# Edits to a minibinder against ribosomal protein bS6

The target is small ribosomal subunit protein bS6 from Pseudomonadota.

Target sequence: MALYEHVFLARQDLSQSQVDALAAAATEIVESNQGKVTKTETWGLKNLAYKIKRNRKAHFVMLNIECAGDVVAELERQTQINEDVIRYMTIRVDEHETGPSVMMRKNDRDQRRRRDREN

Starting binder: QEKGTSELASVLAKFGLQFPEGDEDGHSQETILEVVEEIKKQKKPNKEIVKLLEKTAKEKPKISPKEMFKLLLKEIKKQGIEITMSDDYKEYQ

Backbone model:
């Protein structure tokens, strides 16, 4: 058993419910193989630094995963053939942060700045 | 060798894959240092990643996401941190 951070990018033209279904499918792969997804974060639809598989934007999703390494390999195999996922990465970590990630905290700060400028 | 590994996927995604905020030429010094401040709040920040980001902010006021991805990935691999990615990122190695 090891700890991982898994980030995947989904096609820009998906609805939020479709993005949620992708996260649920990834979770099911992990949990049906005796792993655990301990945090799911949806970072939202973001502009990409460069076009990926004809997308200029993507939905970013992050999962904190606890599982055996062969379960990550299976998750990656199924993710690789999923037409709705345009990129992914997995990093083995020594621990997971318990609160919202840097990405979620950054989103909150950006939203407050926009509200402040409007007022 | 003890290394802080948490949230490295977030940092790599933010600076390597997402379009820069503010000035569209590259990631600004201000944006990089804001993320460094959040990283330093972790229980066990990755000291070499922090040093890399601070050095980059000082020396390259607007670094492109492509270059940032290369720098971050190189440091992650140098530390022996296990990472796998979809195939098309290989051109940045």
């Amino acid at each position: 058993m090891a700890l991982y951070e898994h980030v995947f990018l989904a096609r820009q033209d998906l609805s939020q419910s479709q993005v949620d279904a992708l996260a649920a499918a990834a979770t099911e792969i992990v949990e049906s193989n005796q792993g655990k997804v301990t945090k799911t974060e949806t970072w939202g639809l973001k502009n990409l630094a460069y076009k990926i598989k004809r997308n200029r934007k993507a939905h970013f999703v992050m999962l904190n995963i606890e599982c055996a390494g062969d379960v990550v390999a299976e998750l990656e195999r199924q993710t690789q053939i999923n037409e709705d996922v345009i990129r992914y990465m997995t990093i083995r970590v020594d621990e997971h942060e318990t609160g919202p990630s840097v990405m979620m905290r950054k989103n909150d700060r950006d939203q407050r700045r926009r509200r402040d400028r409007e007022n | 060798q003890e290394k802080g590994t948490s949230e490295l996927a977030s940092v790599l995604a933010k600076f390597g894959l997402q379009f820069p905020e503010g000035d569209e030429d590259g990631h600004s010094q201000e944006t990089i240092l804001e993320v460094v401040e959040e990283i330093k709040k972790q229980k066990k920040p990755n000291k070499e990643i922090v040093k890399l980001l601070e050095k980059t902010a000082k020396e390259k006021p607007k670094i492109s996401p492509k270059e940032m991805f290369k720098l971050l990935l190189k440091e992650i691999k140098k530390q022996g941190i296990e990472i796998t990615m979809s195939d098309d990122y290989k051109e940045y190695q």

All structures and outcomes here are computed predictions, untested by experiment.

1. Does asparagine in place of Thr5 make a stronger or weaker binder? Neither: it is predicted to be about on par with the starting design, which remains the parent. Both small polar residues rest against target Val93 and hydrogen-bond to the Asp94 backbone. Asparagine also bonds to the target's Arg92 backbone, without evident benefit.

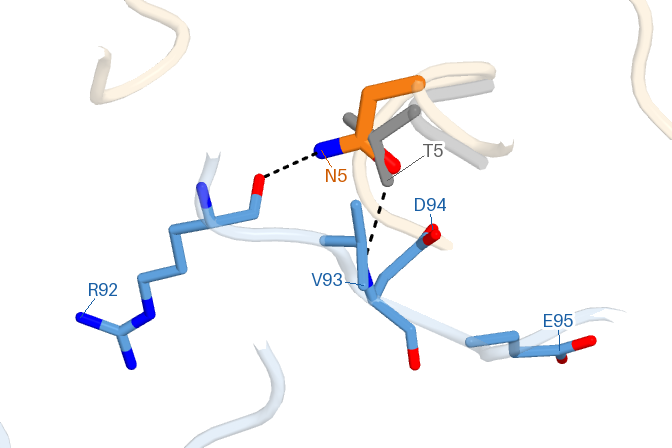
Asparagine (new, orange) in place of Thr5 (old, gray), beside target Arg92, Val93 and Asp94 (blue). Throughout, dashed lines are the polar contacts of just the one model drawn; a bond that most other predictions lack is treated as absent in the text.

2. Do isoleucine in place of Leu17 and lysine in place of Gln18 favour binding or disfavour it? They heavily disfavour it in the model. Leu17 nestles against target Leu9, Phe60 and Arg87 and shares a backbone hydrogen bond with Ala49, while Gln18 meets target Lys46 and Phe60. The mutant docks differently and loses these contacts. Isoleucine's branching near the backbone may fit poorly, but either edit could be responsible.

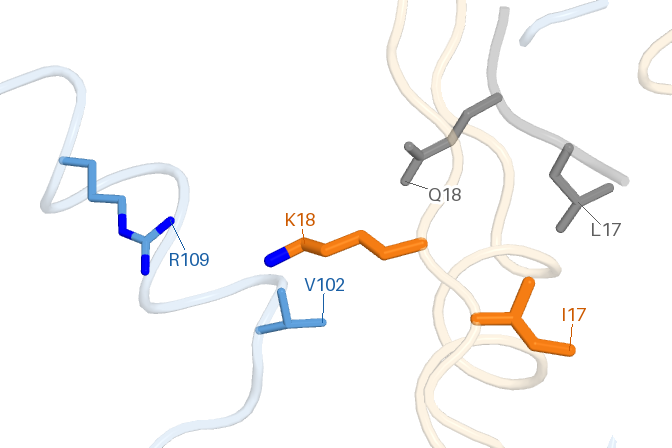
Isoleucine in place of Leu17 and lysine in place of Gln18, with target Val102 and Arg109 and the parent overlaid on the mutant.

3. True or false: phenylalanine in place of Thr5, with glutamine in place of Glu82, strengthens binding? False; predicted binding is essentially unchanged. Phe5 only grazes target Val93 and Asp94. Gln82 gives up the salt bridge to target Arg92 but keeps the backbone hydrogen bond, suggesting that the charge is dispensable.

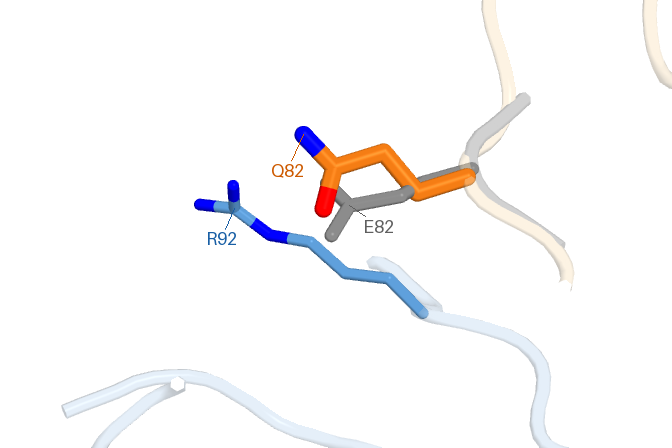
Glutamine in place of Glu82, beside target Arg92.

4. Is the mutant with glycine in place of both Glu7 and Leu17 a stronger or weaker binder? Neither; it is expected to roughly match the parent. Gly7 retains a backbone hydrogen bond to target Glu5, while Gly17 loses leucine's hydrophobic contacts with target Leu9 and Phe60. The edits could each be harmless, or they could cancel.

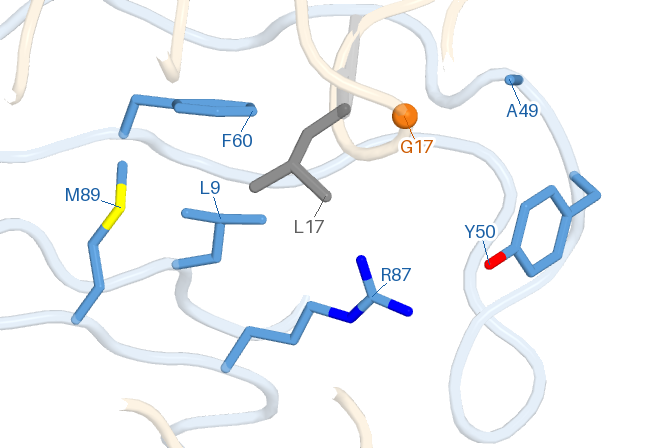
Glycine in place of Leu17, near target Leu9, Ala49, Phe60 and Arg87.

5. Does glycine in place of Glu7, alone, favour binding or disfavour it? It favours predicted binding, and this mutant becomes the parent. Glu7, in the loop before the first helix, touches target Ser101 and Val102 but lies close to the negative Glu97. Glycine sheds those contacts, plausibly relieving repulsion, and keeps the bond to target Glu5. By inference, removing Leu17 offsets this gain in the previous mutant.

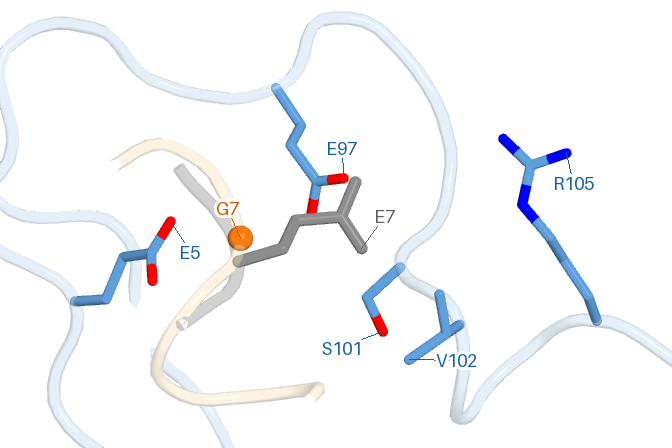
Glycine in place of Glu7, near target Glu5, Glu97, Ser101 and Val102.

6. True or false: aspartate in place of Leu17, with phenylalanine in place of Tyr89, strengthens binding? False; modelled binding gets weaker. Asp17 hydrogen-bonds to target Tyr50 but abandons Leu9, Phe60 and Met89, a greasy surface ill suited to a charge. Phe89 keeps its contact with target Arg87 and adds Tyr88, so aspartate is the likelier cause, though it is not tested alone.

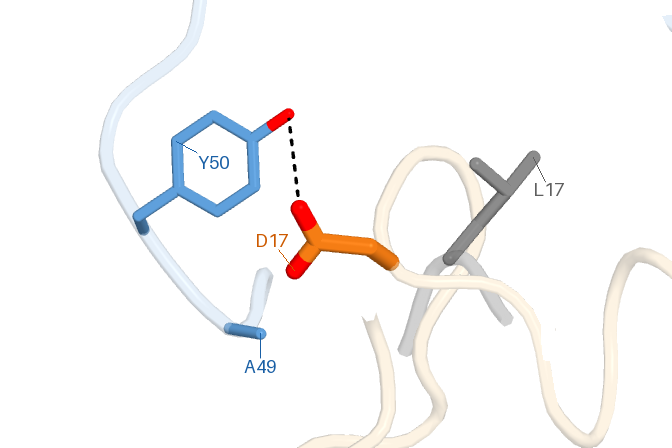
Aspartate in place of Leu17, with target Ala49 and Tyr50 and the parent overlaid on the mutant.

7. Is binding stronger or weaker with valine in place of Met85? Neither, by prediction. Methionine, on the binder's strand, leans on target Met89, whereas the shorter valine only brushes it and its neighbours. Close packing here appears to matter little.

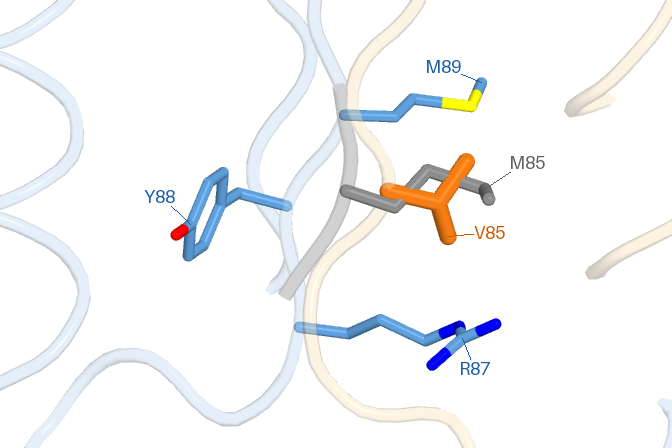
Valine in place of Met85, beside target Arg87, Tyr88 and Met89.

8. Does lysine in place of Phe19 favour binding or disfavour it? It favours it in the model, and the edit is carried forward. This loop residue keeps its backbone hydrogen bond and packing with target Asn47 but loses touch with Ala49. Elsewhere, binder Asp87 gains a bond to target Gln80. The local contacts do not explain the improvement.

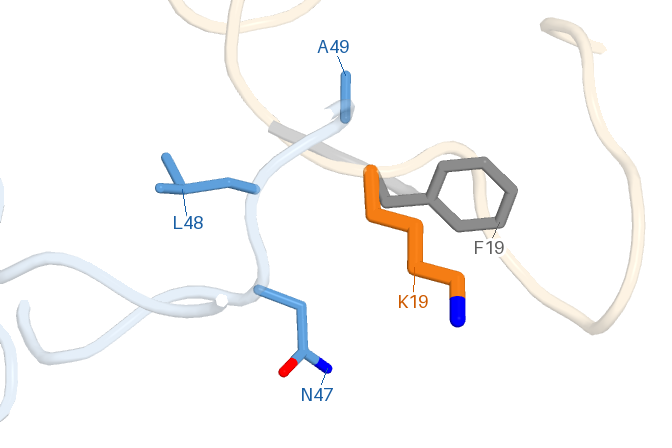
Lysine in place of Phe19, beside target Asn47, Leu48 and Ala49.

9. True or false: histidine in place of Ser10, with tyrosine in place of Leu12, strengthens binding? False; it is predicted to weaken. His10 keeps serine's contact with target Trp43 and reaches Met62, Ser101 and Met103, while Tyr12, like leucine, meets target Met89. Added contacts do not account for a loss, although either larger side chain might crowd the first helix.

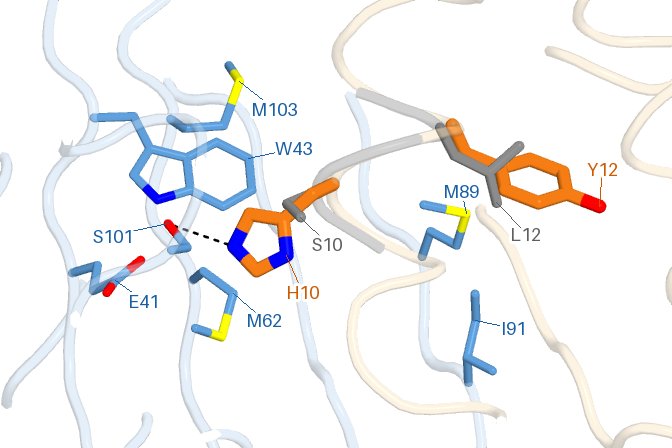
Histidine in place of Ser10 and tyrosine in place of Leu12, near target Trp43, Met62, Met89, Ser101 and Met103.

10. Does serine in place of Thr84 give a stronger or weaker binder? Neither; the computed result is about level with the parent. Both residues hydrogen-bond to target Glu76 and pair with the Thr90 backbone, so threonine's extra methyl group seems unnecessary.

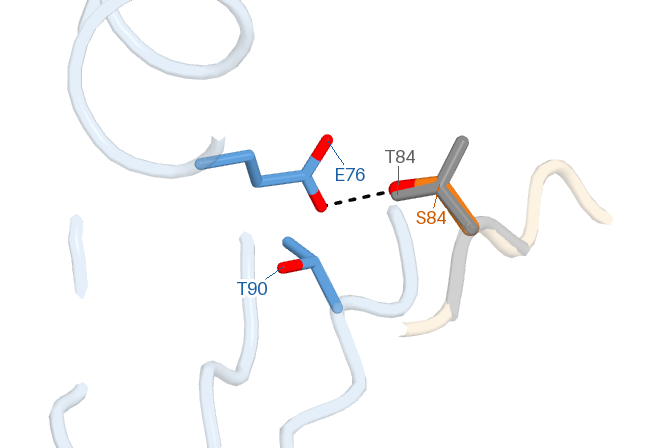
Serine in place of Thr84, beside target Glu76 and Thr90.

11. Does isoleucine in place of Gln18 favour binding or disfavour it? Neither, the prediction suggests. Isoleucine stays against target Lys46 and adds hydrophobic contact with Phe60 and Met103. Hydrogen bonds to target Glu76 and Gln80 disappear elsewhere, perhaps offsetting any benefit.

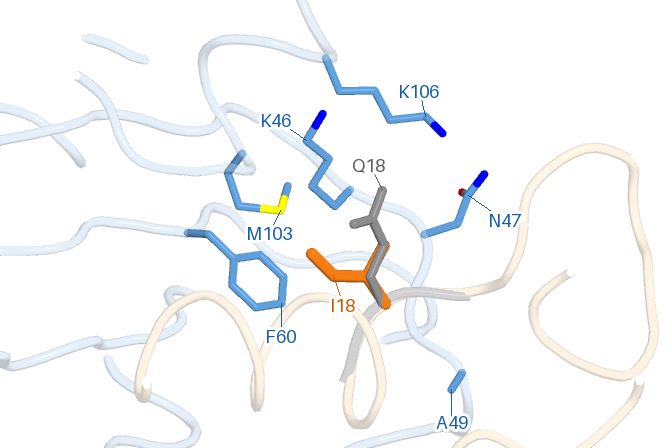
Isoleucine in place of Gln18, near target Lys46, Phe60 and Met103.

12. True or false: isoleucine in place of Ala13 strengthens binding? False; modelled binding hardly changes. Alanine already touches target Trp43 and Phe60, and isoleucine extends to Val7 and Met89. However, binder Leu17 loses target Leu9 and Phe60, as though these helix neighbours compete for room.

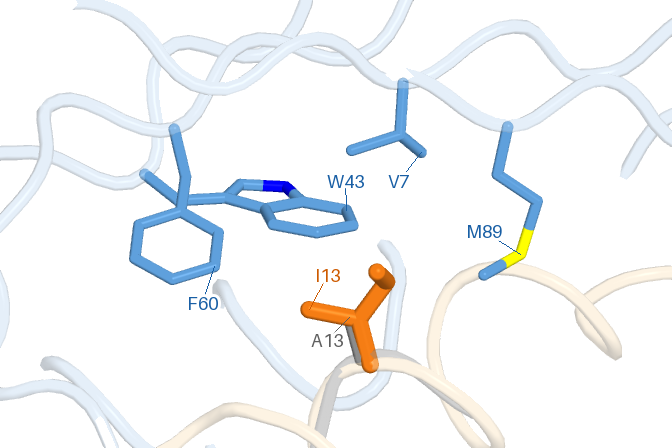
Isoleucine in place of Ala13, among target Val7, Trp43, Phe60 and Met89.

13. With alanine in place of Ser10 and tyrosine in place of Lys14, is binding stronger or weaker? Stronger, as modelled, and both edits join the parent. Lys14 touches target Met103 but sits near the positive Lys106; tyrosine lies against both, presumably without the repulsion. Ala10 retains contact with target Trp43, and alanine generally suits helices better than serine. The gain could come from either edit or both.

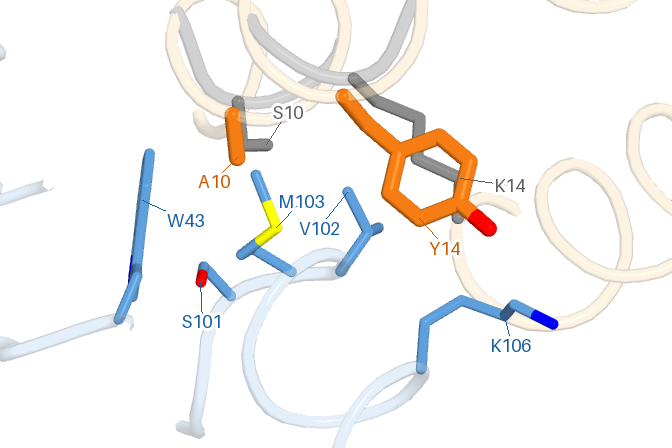
Alanine in place of Ser10 and tyrosine in place of Lys14, near target Trp43, Met103 and Lys106.

14. Does lysine in place of Glu82 favour binding or disfavour it? Neither, it seems from the model. The salt bridge and packing with target Arg92 vanish, but the backbone hydrogen bond survives. As with glutamine here, strand pairing appears to matter more than charge.

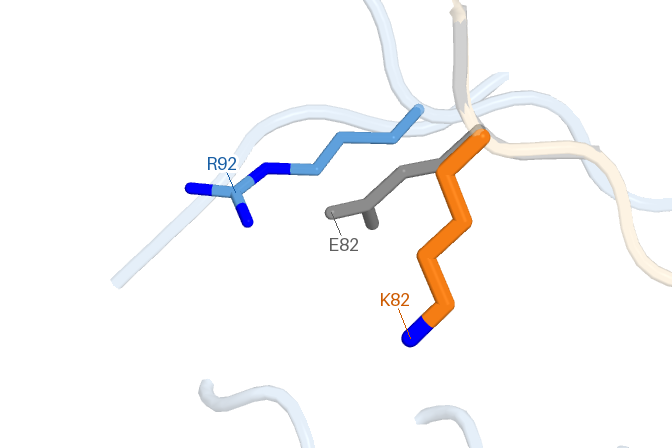
Lysine in place of Glu82, beside target Arg92.

15. True or false: asparagine in place of Asp88, with glutamate in place of Tyr92, strengthens binding? False; it is expected to stay much the same. Asn88 trades a salt bridge with target Arg87 for hydrogen bonds to that residue and the Ile86 backbone, possibly an even exchange. Glu92 settles against target Tyr50, which the tyrosine only skims.

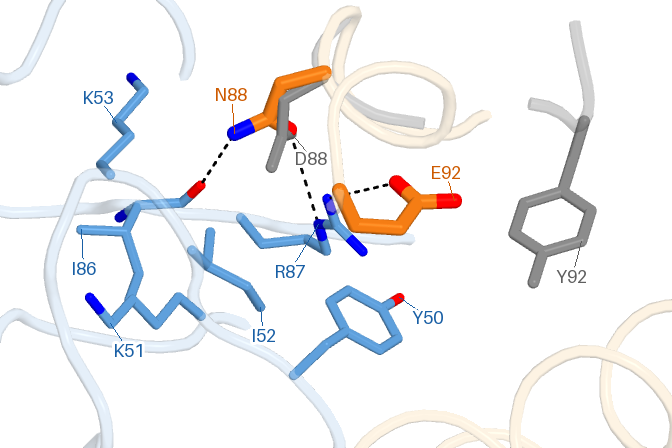
Asparagine in place of Asp88 and glutamate in place of Tyr92, near target Tyr50, Ile86 and Arg87.

16. Do methionine in place of Leu12 and leucine in place of Ile39 make a stronger or weaker binder? Weaker, by prediction, so the parent stays. Position 12 still meets target Met89, while position 39 loses a faint contact with target Val102. Binder Ser6 and Gln18 also lose hydrogen bonds to target Glu97 and Lys46, respectively, but other bonds form, leaving the cause unclear.

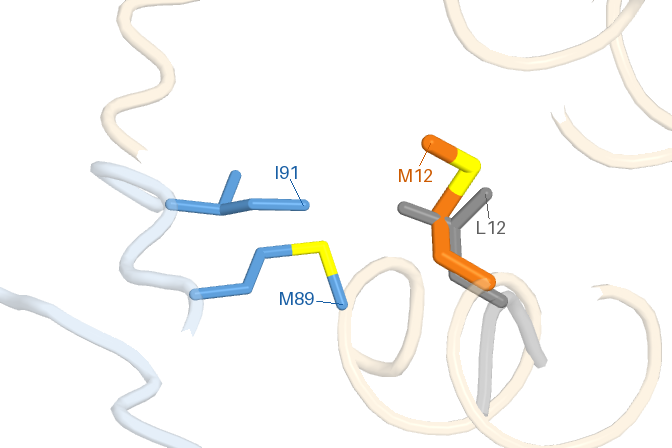
Methionine in place of Leu12, beside target Met89 and Ile91.

The best design overall carries Gly7, Ala10, Tyr14 and Lys19, and is predicted to bind far better than the starting binder.

Final sequence: QEKGTSGLAAVLAYFGLQKPEGDEDGHSQETILEVVEEIKKQKKPNKEIVKLLEKTAKEKPKISPKEMFKLLLKEIKKQGIEITMSDDYKEYQ

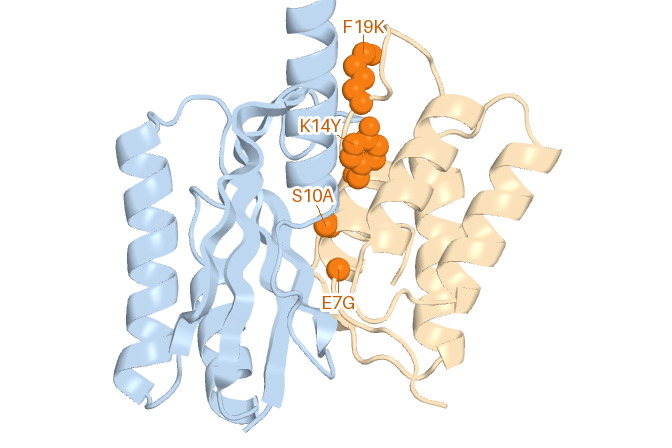
The final complex, with the target pale blue, the binder pale orange and side chains that differ from the start as orange spheres.

Against bS6, the predictions favour a first helix with a fitted hydrophobic face: alanines at 10 and 13 against target Trp43, Leu12 against target Met89, and Leu17 against target Leu9 and Phe60. They also favour uncharged residues at 7 and 14, namely glycine near target Glu97 and tyrosine near target Lys106, and they prefer lysine to phenylalanine at 19.

Binder positions 82, 84 and 86 pair through their backbones with target Arg92, Thr90 and Tyr88, and the side-chain edits tried along this stretch make little predicted difference. The things to avoid appear to be like-charge pairings at 7 and 14, replacing Leu17 and, more tentatively because the evidence comes from paired edits, enlarging position 10 or replacing Leu12.